# Reading a Helical Surface: Designing a Minibinder against a DUF1128 Family Protein

The surface we want to cover lies mostly on helices, and it is a mixed one: a few greasy side chains set among many acids, with a pair of lysines to one side. It belongs to a DUF1128 family protein from Shimazuella, and the sequence shown may be one domain of it.

Target sequence: MTTNENKNPDLETLVLEIKNHLNVVNAALIQPEDFSAASYDDIVELHEYVKKKQGKLTLMEIEGVLDELRSLRQSK

The greasy part is Leu46, Tyr49, Met60, Val65 and Leu72, with Gly64 leaving a bare spot among them. The acids are Asp42, Glu45, Glu61, Asp67 and Glu68, the lysines are Lys52 and Lys53, and Thr58 sits in a loop. Our binder is a 71-residue minibinder with four helices.

Starting design: SKSVIIRIFTRPKFRKLFRDIKELLSQNEGDEVELFEKLVEIAKKEFGVSEEQAKDIVEDILEVILEIAKN

Folding the sequences together gives this model.
């Protein structure tokens, strides 16, 4: 039986991959366990945005993503 | 709910640039190339970034403005 676990990456994986694309010290303060399932769709969208940029984010864009992550953490 | 990209580019750090771009678009400029170049210069000045980085920011904000306009 073919498994379906690869269709919907878990929240931890998405957050860690976002942090890898950001690759800044300030991202070290963001942990996967800080986010609830309610933020999953928004985290998916952030992951797609950061991945689309292929690590070419400007400092302003990195700070914008971090600000959004902090906001999602607080709204759980 | 709004897209996270819309939320990012409407945050205070981008607010002035977003407003300046909306204002220039509303002035009904006829030359799209000239308009884009003006926006890039504004972004370079506002954020102190390279021309390439400024173009990237302007393109993202224009996409946000167009997405909002669809609704």
């Amino acid at each position: 039986m073919t498994t379906n676990e690869n269709k919907n990456p878990d929240l931890e994986t998405l957050v860690l991959e976002i942090k890898n694309h950001l690759n800044v010290v300030n991202a070290a303060l963001i942990q996967p366990e800080d986010f609830s399932a309610a933020s999953y769709d928004d985290i998916v969208e952030l992951h797609e945005y950061v991945k689309k940029k292929q690590g070419k984010l400007t400092l302003m864009e990195i700070e914008g993503v971090l600000d959004e992550l902090r906001s999602l953490r607080q709204s759980k | 709910s709004k897209s996270v990209i819309i939320r990012i580019f409407t945050r205070p750090k981008f607010r002035k640039l977003f407003r300046d771009i909306k204002e220039l678009l509303s002035q009904n400029e006829g030359d799209e190339v000239e308009l884009f170049e003006k926006l890039v210069e504004i972004a370079k000045k506002e954020f102190g970034v390279s021309e390439e980085q400024a173009k990237d920011i302007v393109e993202d904000i224009l996409e946000v403005i167009l997405e909002i306009a669809k609704n």

Nothing here is measured: the structures are predicted, and every verdict on binding is a calculation that rests on how a structure prediction model rates the interface. For the starting design, the model does not settle on any one placement against the target. In each round, we compare a variant with the best design so far and ask what the chemistry can tell us.

## Round 1: p.Lys13Glu

Position 13 of the binder sits in the loop between helix 1 and helix 2, and the edit p.Lys13Glu turns a positive side chain into a negative one. The variant comes out level with the starting design in the prediction, so the starting design remains the best design so far.

Neither version is placed with confidence on the target, so there are no reliable contacts to compare. The contacts cannot tell us why reversing the charge makes so little difference.

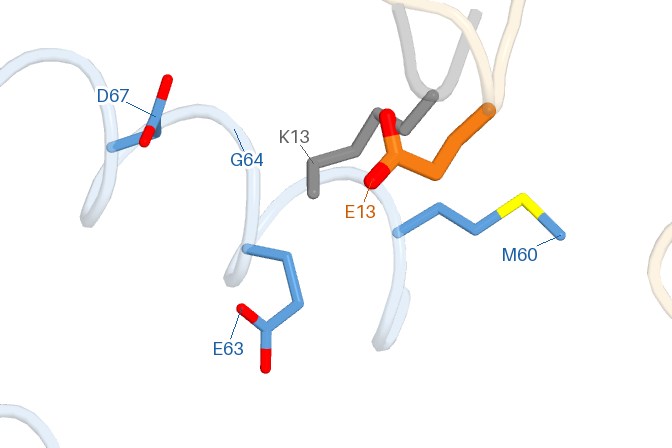
Close-up of p.Lys13Glu, with the old side chain in gray, the new one in orange, and the target's Met60, Glu63, Gly64 and Asp67 in blue. Each close-up shows one of several predicted models, with close polar atoms joined by dashes; the text follows the consensus of the predictions, so the two can differ.

## Round 2: p.Lys13Pro

The same loop position is edited again, this time to proline: p.Lys13Pro. The variant scores far above the starting design and becomes the best design so far.

Lys13 has no dependable partner on the target. Pro13 does: it rests against the target's Met60, and the binder now has a confident predicted placement. Proline is uncharged, and its ring stiffens the backbone, so one plausible reading is that it holds this loop in a shape that suits the surface.

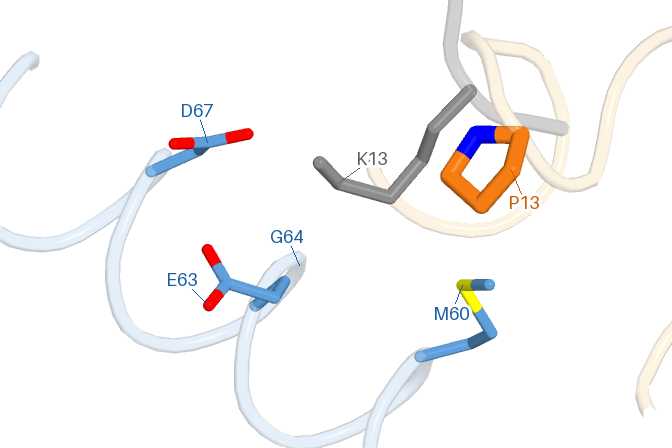
Close-up of p.Lys13Pro, with the target's Met60, Glu63, Gly64 and Asp67 drawn.

## Round 3: p.Pro13Leu

Now p.Pro13Leu puts a larger, more flexible greasy side chain in the loop. It is expected to be a much weaker binder, and Pro13 stays in the best design so far.

Pro13 lies against the target's Met60; with Leu13 that contact goes, along with any confident placement of the binder. Leucine is nonpolar too, so greasiness alone does not seem to be enough here. The stiffness of proline, which leucine lacks, may be what counts.

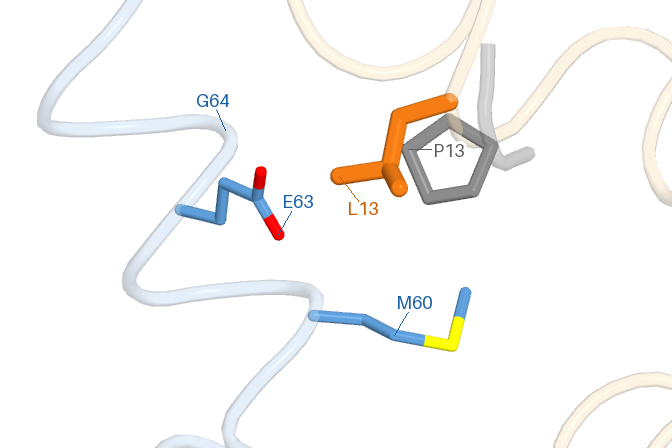
Close-up of p.Pro13Leu, with the target's Met60, Glu63 and Gly64 drawn.

## Round 4: p.Ile5Leu

We move to helix 1, where p.Ile5Leu swaps one greasy side chain for another of the same size but a different shape. This is a predicted gain, and the variant becomes the best design so far.

Ile5 hydrogen-bonds through its backbone to the target's Glu45, while its side chain touches Glu45 and Tyr49. Leu5 keeps the backbone bond and the Tyr49 contact but gives up the side-chain contact with Glu45. Elsewhere, the binder's Asp60 trades a hydrogen bond to Tyr49 for a salt bridge with the target's Lys52, and Pro13 now also touches the target's Glu63. That new pairing of opposite charges may contribute more than the leucine itself does.

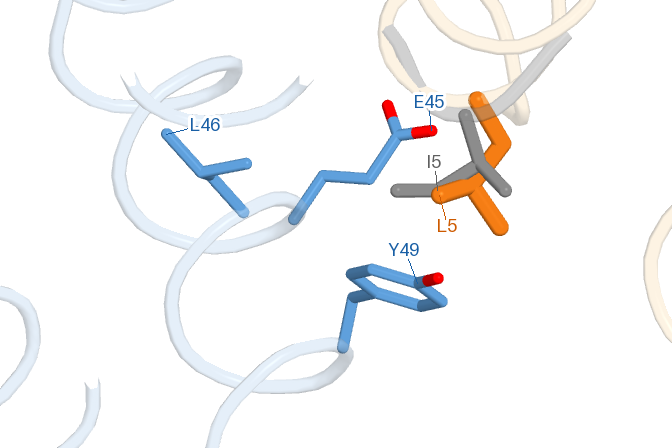
Close-up of p.Ile5Leu, with the target's Glu45, Leu46 and Tyr49 drawn.

## Round 5: p.Ile8Tyr

Also in helix 1, p.Ile8Tyr replaces a compact greasy side chain with a large aromatic one that carries a hydroxyl. The variant falls far behind in the prediction, so Ile8 is kept.

Ile8 nestles against the target's Gly64, Val65 and Glu68. With Tyr8 the model no longer commits to a placement, and those contacts disappear. Tyrosine is probably too bulky for the space that isoleucine fills.

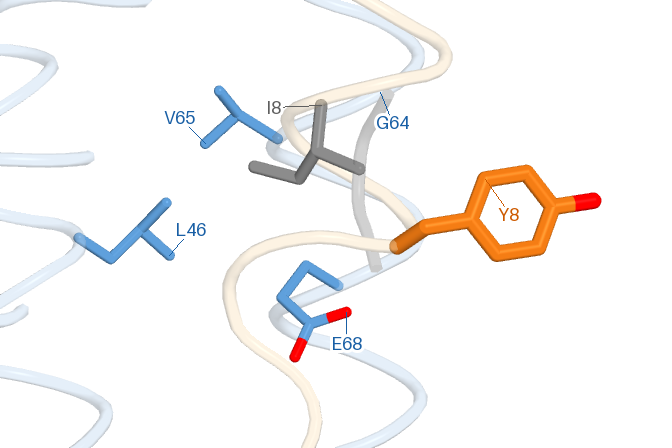
Close-up of p.Ile8Tyr, with the target's Leu46, Gly64, Val65 and Glu68 drawn.

## Round 6: p.Phe47Leu

In helix 3, p.Phe47Leu exchanges an aromatic ring for a smaller greasy side chain. Made alone, the edit scores below the best design so far, which keeps Phe47.

Both Phe47 and Leu47 rest against the target's Met60, so the main contact survives. What disappears is the contact between Pro13 and the target's Glu63. The smaller leucine may simply cover less of Met60.

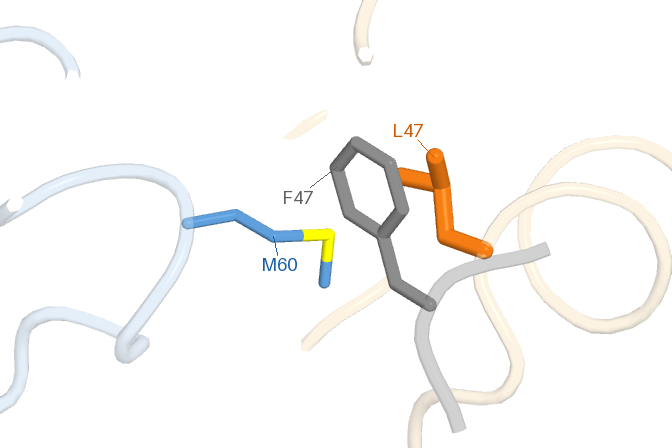
Close-up of p.Phe47Leu, with the target's Met60 drawn.

## Round 7: p.Val4Ala, p.Phe47Leu and p.Asp56Ser

Three edits arrive together: p.Val4Ala in helix 1, p.Phe47Leu in helix 3 and p.Asp56Ser in helix 4. The trio is expected to be a stronger binder, and all three edits are carried forward in the best design so far.

Val4 touches the target's Asp42, Glu45, Leu46 and Glu68, and its backbone hydrogen-bonds to Glu45. Ala4 keeps all of this except the Asp42 contact. Leu47 still meets Met60. Asp56 has only a marginal contact with the target's Lys53, whereas Ser56 hydrogen-bonds to it. Leu5 regains its side-chain contact with Glu45, and Pro13 again loses Glu63.

Because p.Phe47Leu alone is a predicted loss in round 6, the gain probably depends on the other two edits or on the combination. This round cannot separate them.

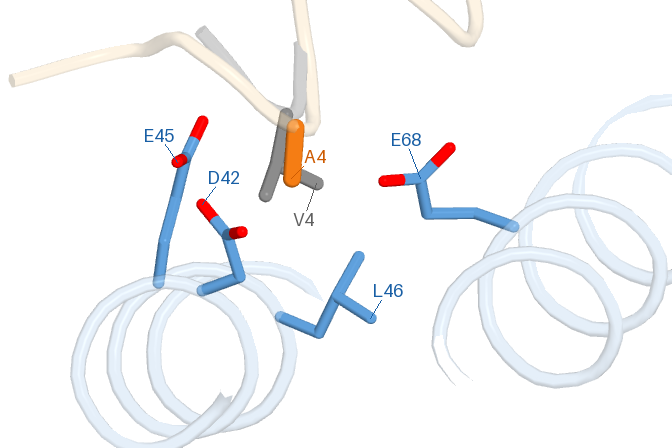
Close-up of p.Val4Ala, with the target's Asp42, Glu45, Leu46 and Glu68 drawn.

## Round 8: p.Ala4Gln, p.Pro13Ala and p.Glu63Arg

This round combines p.Ala4Gln in helix 1, p.Pro13Ala in the loop and p.Glu63Arg in helix 4. Together they are a large predicted loss, and the best design so far is unchanged.

Beforehand, Ala4 makes its backbone bond to Glu45 and touches Glu45, Leu46 and Glu68; Pro13 rests on Met60; and the binder's Glu63 forms a salt bridge with the target's Lys52. Afterward, the model has no firm placement, and none of these contacts can be relied on. Arginine at 63 would set a positive charge where a positive lysine waits, which may hurt, but the three edits cannot be judged separately.

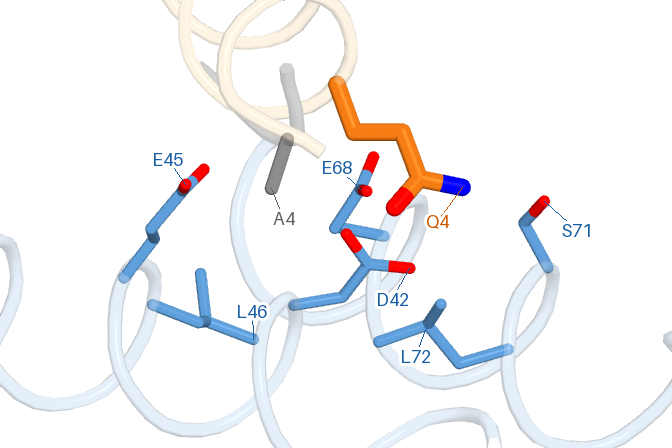
Close-up of p.Ala4Gln, with the target's Asp42, Glu45, Leu46, Glu68, Ser71 and Leu72 drawn.

## Round 9: p.Phe9Ser, p.Val49Met and p.Ile57Lys

Here the edits are p.Phe9Ser in helix 1, p.Val49Met in a loop and p.Ile57Lys in helix 4. The variant comes out far behind in the prediction, and none of the three is kept.

Phe9 lies against the target's Tyr49, while Ser9 has no lasting contact. Met49 settles on Thr58, which Val49 only grazes. Ile57 touches the target's Glu61; Lys57 does too, adding a salt bridge there and a hydrogen bond to Tyr49, but it also comes close to the like-charged Lys53. Some contacts appear elsewhere, including one between the binder's Arg11 and the target's Asp67. Against that, the backbone bonds from Ala4 and Leu5 to Glu45 are lost.

So new contacts do not guarantee a better score. Replacing a large aromatic ring with small, polar serine is a likely contributor, though the round does not isolate it.

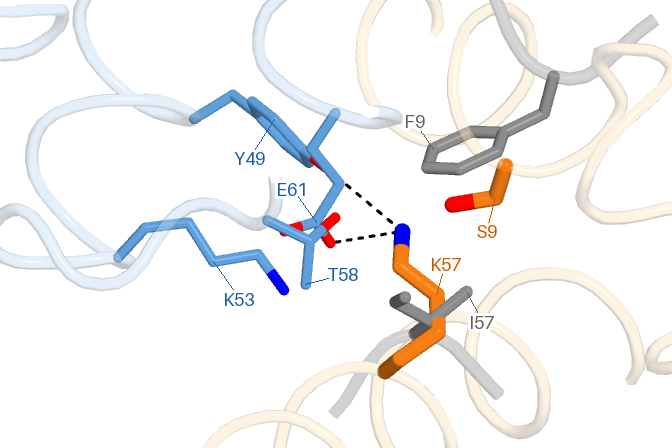
Close-up of p.Ile57Lys and p.Phe9Ser, with the target's Tyr49, Lys53, Thr58 and Glu61 drawn.

## Round 10: p.Glu67Asp

Near the end of helix 4, p.Glu67Asp shortens an acidic side chain but keeps its charge. The variant scores above the best design so far and takes its place.

Neither Glu67 nor Asp67 of the binder has a lasting contact with the target. The contacts therefore leave this gain unexplained.

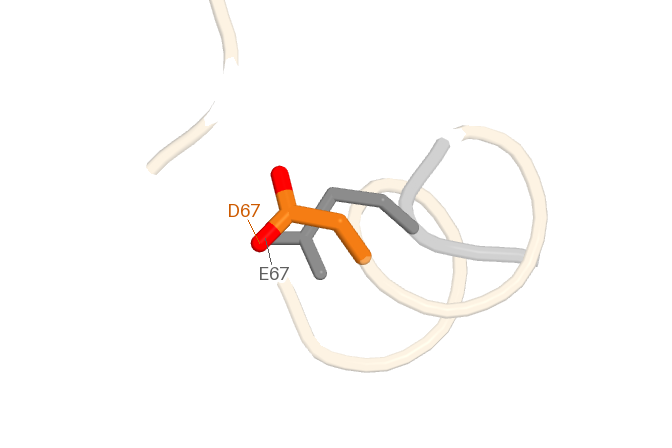
Close-up of p.Glu67Asp, with no target residue close enough to be drawn.

## Round 11: p.Ser3Lys

At the start of helix 1, p.Ser3Lys replaces a small polar side chain with a long positive one. The prediction puts the two designs about even, and Ser3 stays.

Residue 3 hydrogen-bonds to the target's Glu45 through its backbone, and it does so with either side chain. That shared bond probably explains why the edit matters so little.

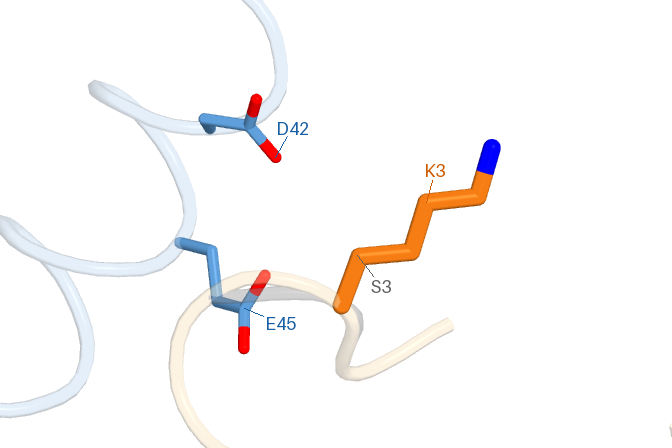
Close-up of p.Ser3Lys, with the target's Asp42 and Glu45 drawn.

## Round 12: p.Ser26Glu

In helix 2, p.Ser26Glu introduces a negative charge. It makes no real difference to the predicted binding, so the best design so far keeps Ser26.

Neither side chain has a lasting contact with the target, which fits the flat result.

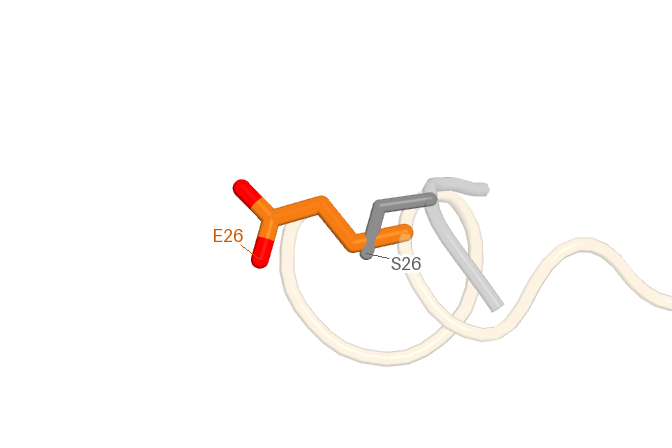
Close-up of p.Ser26Glu, with no target residue close enough to be drawn.

## Round 13: p.Ala4Pro

Back in helix 1, p.Ala4Pro tests a rigid residue at position 4. It is expected to be a weaker binder, and Ala4 is retained.

On side-chain contacts alone, Pro4 looks good: it touches Glu45, Leu46 and Glu68, as Ala4 does, and adds Asp42. But the backbone bonds to Glu45 from residues 3, 4 and 5 all vanish, and only Ser3 finds another hydrogen bond to that glutamate. Proline's backbone is less able to hydrogen-bond than alanine's, which may be what costs the design here.

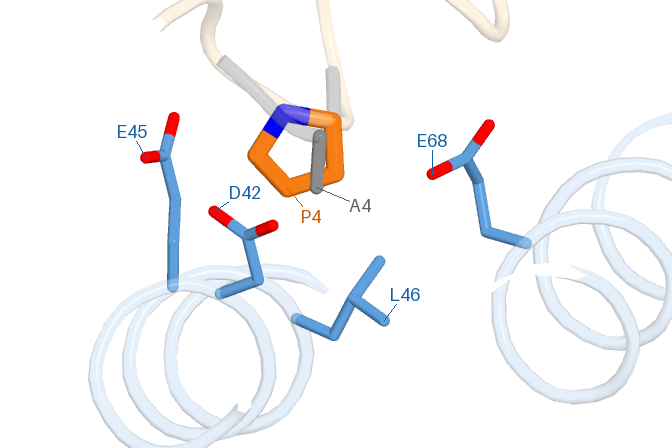
Close-up of p.Ala4Pro, with the target's Asp42, Glu45, Leu46 and Glu68 drawn.

## Round 14: p.Leu5Phe, p.Arg7Leu and p.Phe14Ala

The three edits are p.Leu5Phe and p.Arg7Leu in helix 1 and p.Phe14Ala in helix 2. As a set they score far below the best design so far, which stands.

Leu5 contacts Glu45 and Tyr49 and makes a backbone bond to Glu45. Arg7 forms salt bridges with the target's Asp42 and Glu68, and Phe14 covers Met60 and Glu61. With the edits, the model no longer places the binder with confidence. Losing a positive charge that faces two acids, along with an aromatic ring over Met60, could plausibly do this, but no single edit can be blamed.

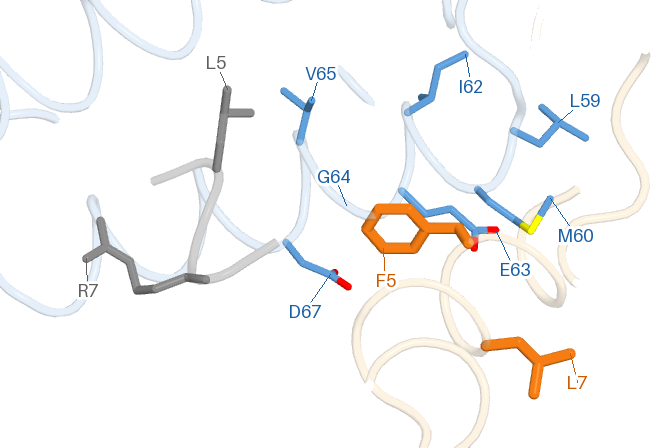
Close-up of p.Leu5Phe and p.Arg7Leu, with the variant laid onto the earlier design's pose and the target's Leu59, Met60, Ile62, Glu63, Gly64, Val65 and Asp67 drawn.

## Round 15: p.Ala4Ser, p.Ser50Thr and p.Glu63Asp

This set pairs p.Ala4Ser in helix 1 with p.Ser50Thr in a loop and p.Glu63Asp in helix 4. The variant roughly ties with the best design so far, which is left as it is.

Ser4 keeps the backbone bond to Glu45 and the contacts with Leu46 and Glu68. It gains a hydrogen bond to Glu68 but no longer rests on Glu45. Position 50 has no lasting contact before or after. The shorter Asp63 only grazes the target's Lys52, where Glu63 forms a salt bridge. A small gain at one end may be offsetting a small loss at the other.

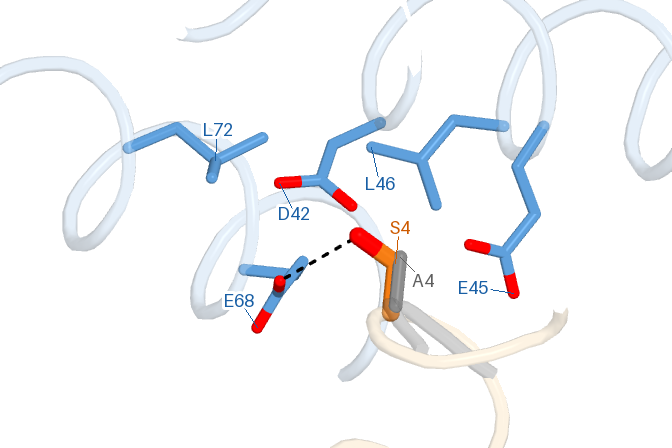
Close-up of p.Ala4Ser, with the target's Asp42, Glu45, Leu46, Glu68 and Leu72 drawn.

## Round 16: p.Lys2Glu

In the loop just before helix 1, p.Lys2Glu reverses a charge. The result is a predicted loss, and Lys2 is kept.

Lys2 has a slight contact with the target's Glu45, and Glu2 has an equally slight one with Asp42. Nearby, Ser3 exchanges its backbone bond to Glu45 for another kind of hydrogen bond, and Ala4 touches Asp42 instead of Glu45. A negative side chain beside these acids probably meets some repulsion.

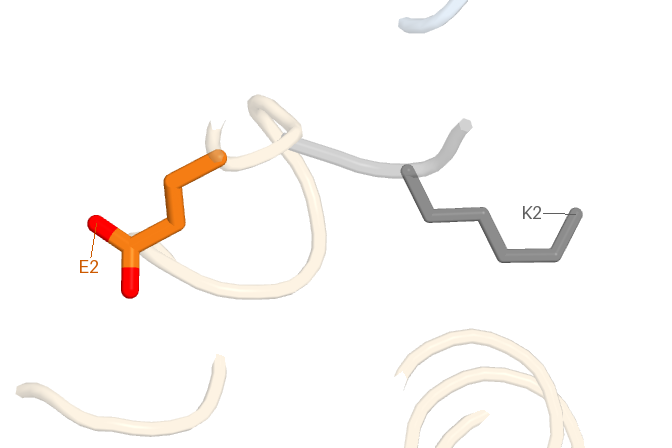
Close-up of p.Lys2Glu, with the old binder laid onto the new pose and no target residue close enough to be drawn.

## The Design We End With

The overall best is the design from round 10. It differs from the start by p.Val4Ala, p.Ile5Leu, p.Lys13Pro, p.Phe47Leu, p.Asp56Ser and p.Glu67Asp. It scores far above the starting design, and its predicted interface is a confident one.

Final design: SKSALIRIFTRPPFRKLFRDIKELLSQNEGDEVELFEKLVEIAKKELGVSEEQAKSIVEDILEVILDIAKN

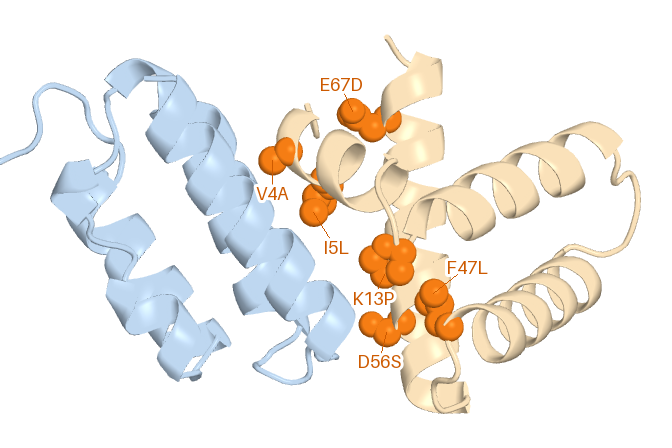
The whole final complex, with the target in pale blue, the binder in pale orange, and the side chains that differ from the start as orange spheres.

## What This Target Wants from a Binder

The predictions favor a first helix that lies along the target with its backbone free to bond to Glu45. Residues 3, 4 and 5 do this. Position 4 suits a small side chain: alanine serves well, serine is tolerated in a mixed set, and proline costs the backbone bonds. Leucine is favored over isoleucine at position 5.

Further along, position 8 needs a compact greasy side chain beside Gly64 and Val65, not tyrosine. Arg7 answers Asp42 and Glu68, Phe9 covers Tyr49, and Phe14 covers Met60. Edits that remove these three appear only in losing groups, so their individual worth is likely but unproven. Arg11 also pairs with Glu68, though no round tests it.

The loop at position 13 is the clearest lesson. Proline works against Met60, while lysine, glutamate and leucine do not, and alanine fails in a group. Position 47 needs a greasy side chain on Met60, with the choice between phenylalanine and leucine depending on its surroundings.

On helix 4, the target's lysines call for acids or polar groups. Asp60 and Glu63 pair with them, and Ser56 hydrogen-bonds to Lys53. Ile57 rests on Glu61, and Gln53 meets Thr58.

What the predictions advise against is negative charge near Asp42 and Glu45, bulk beside Gly64, and a flexible loop at Met60. Positive charge near Lys52 and Lys53 also looks risky, although it is tried only alongside other edits. The gain from Asp67 is a reminder that contacts do not explain everything.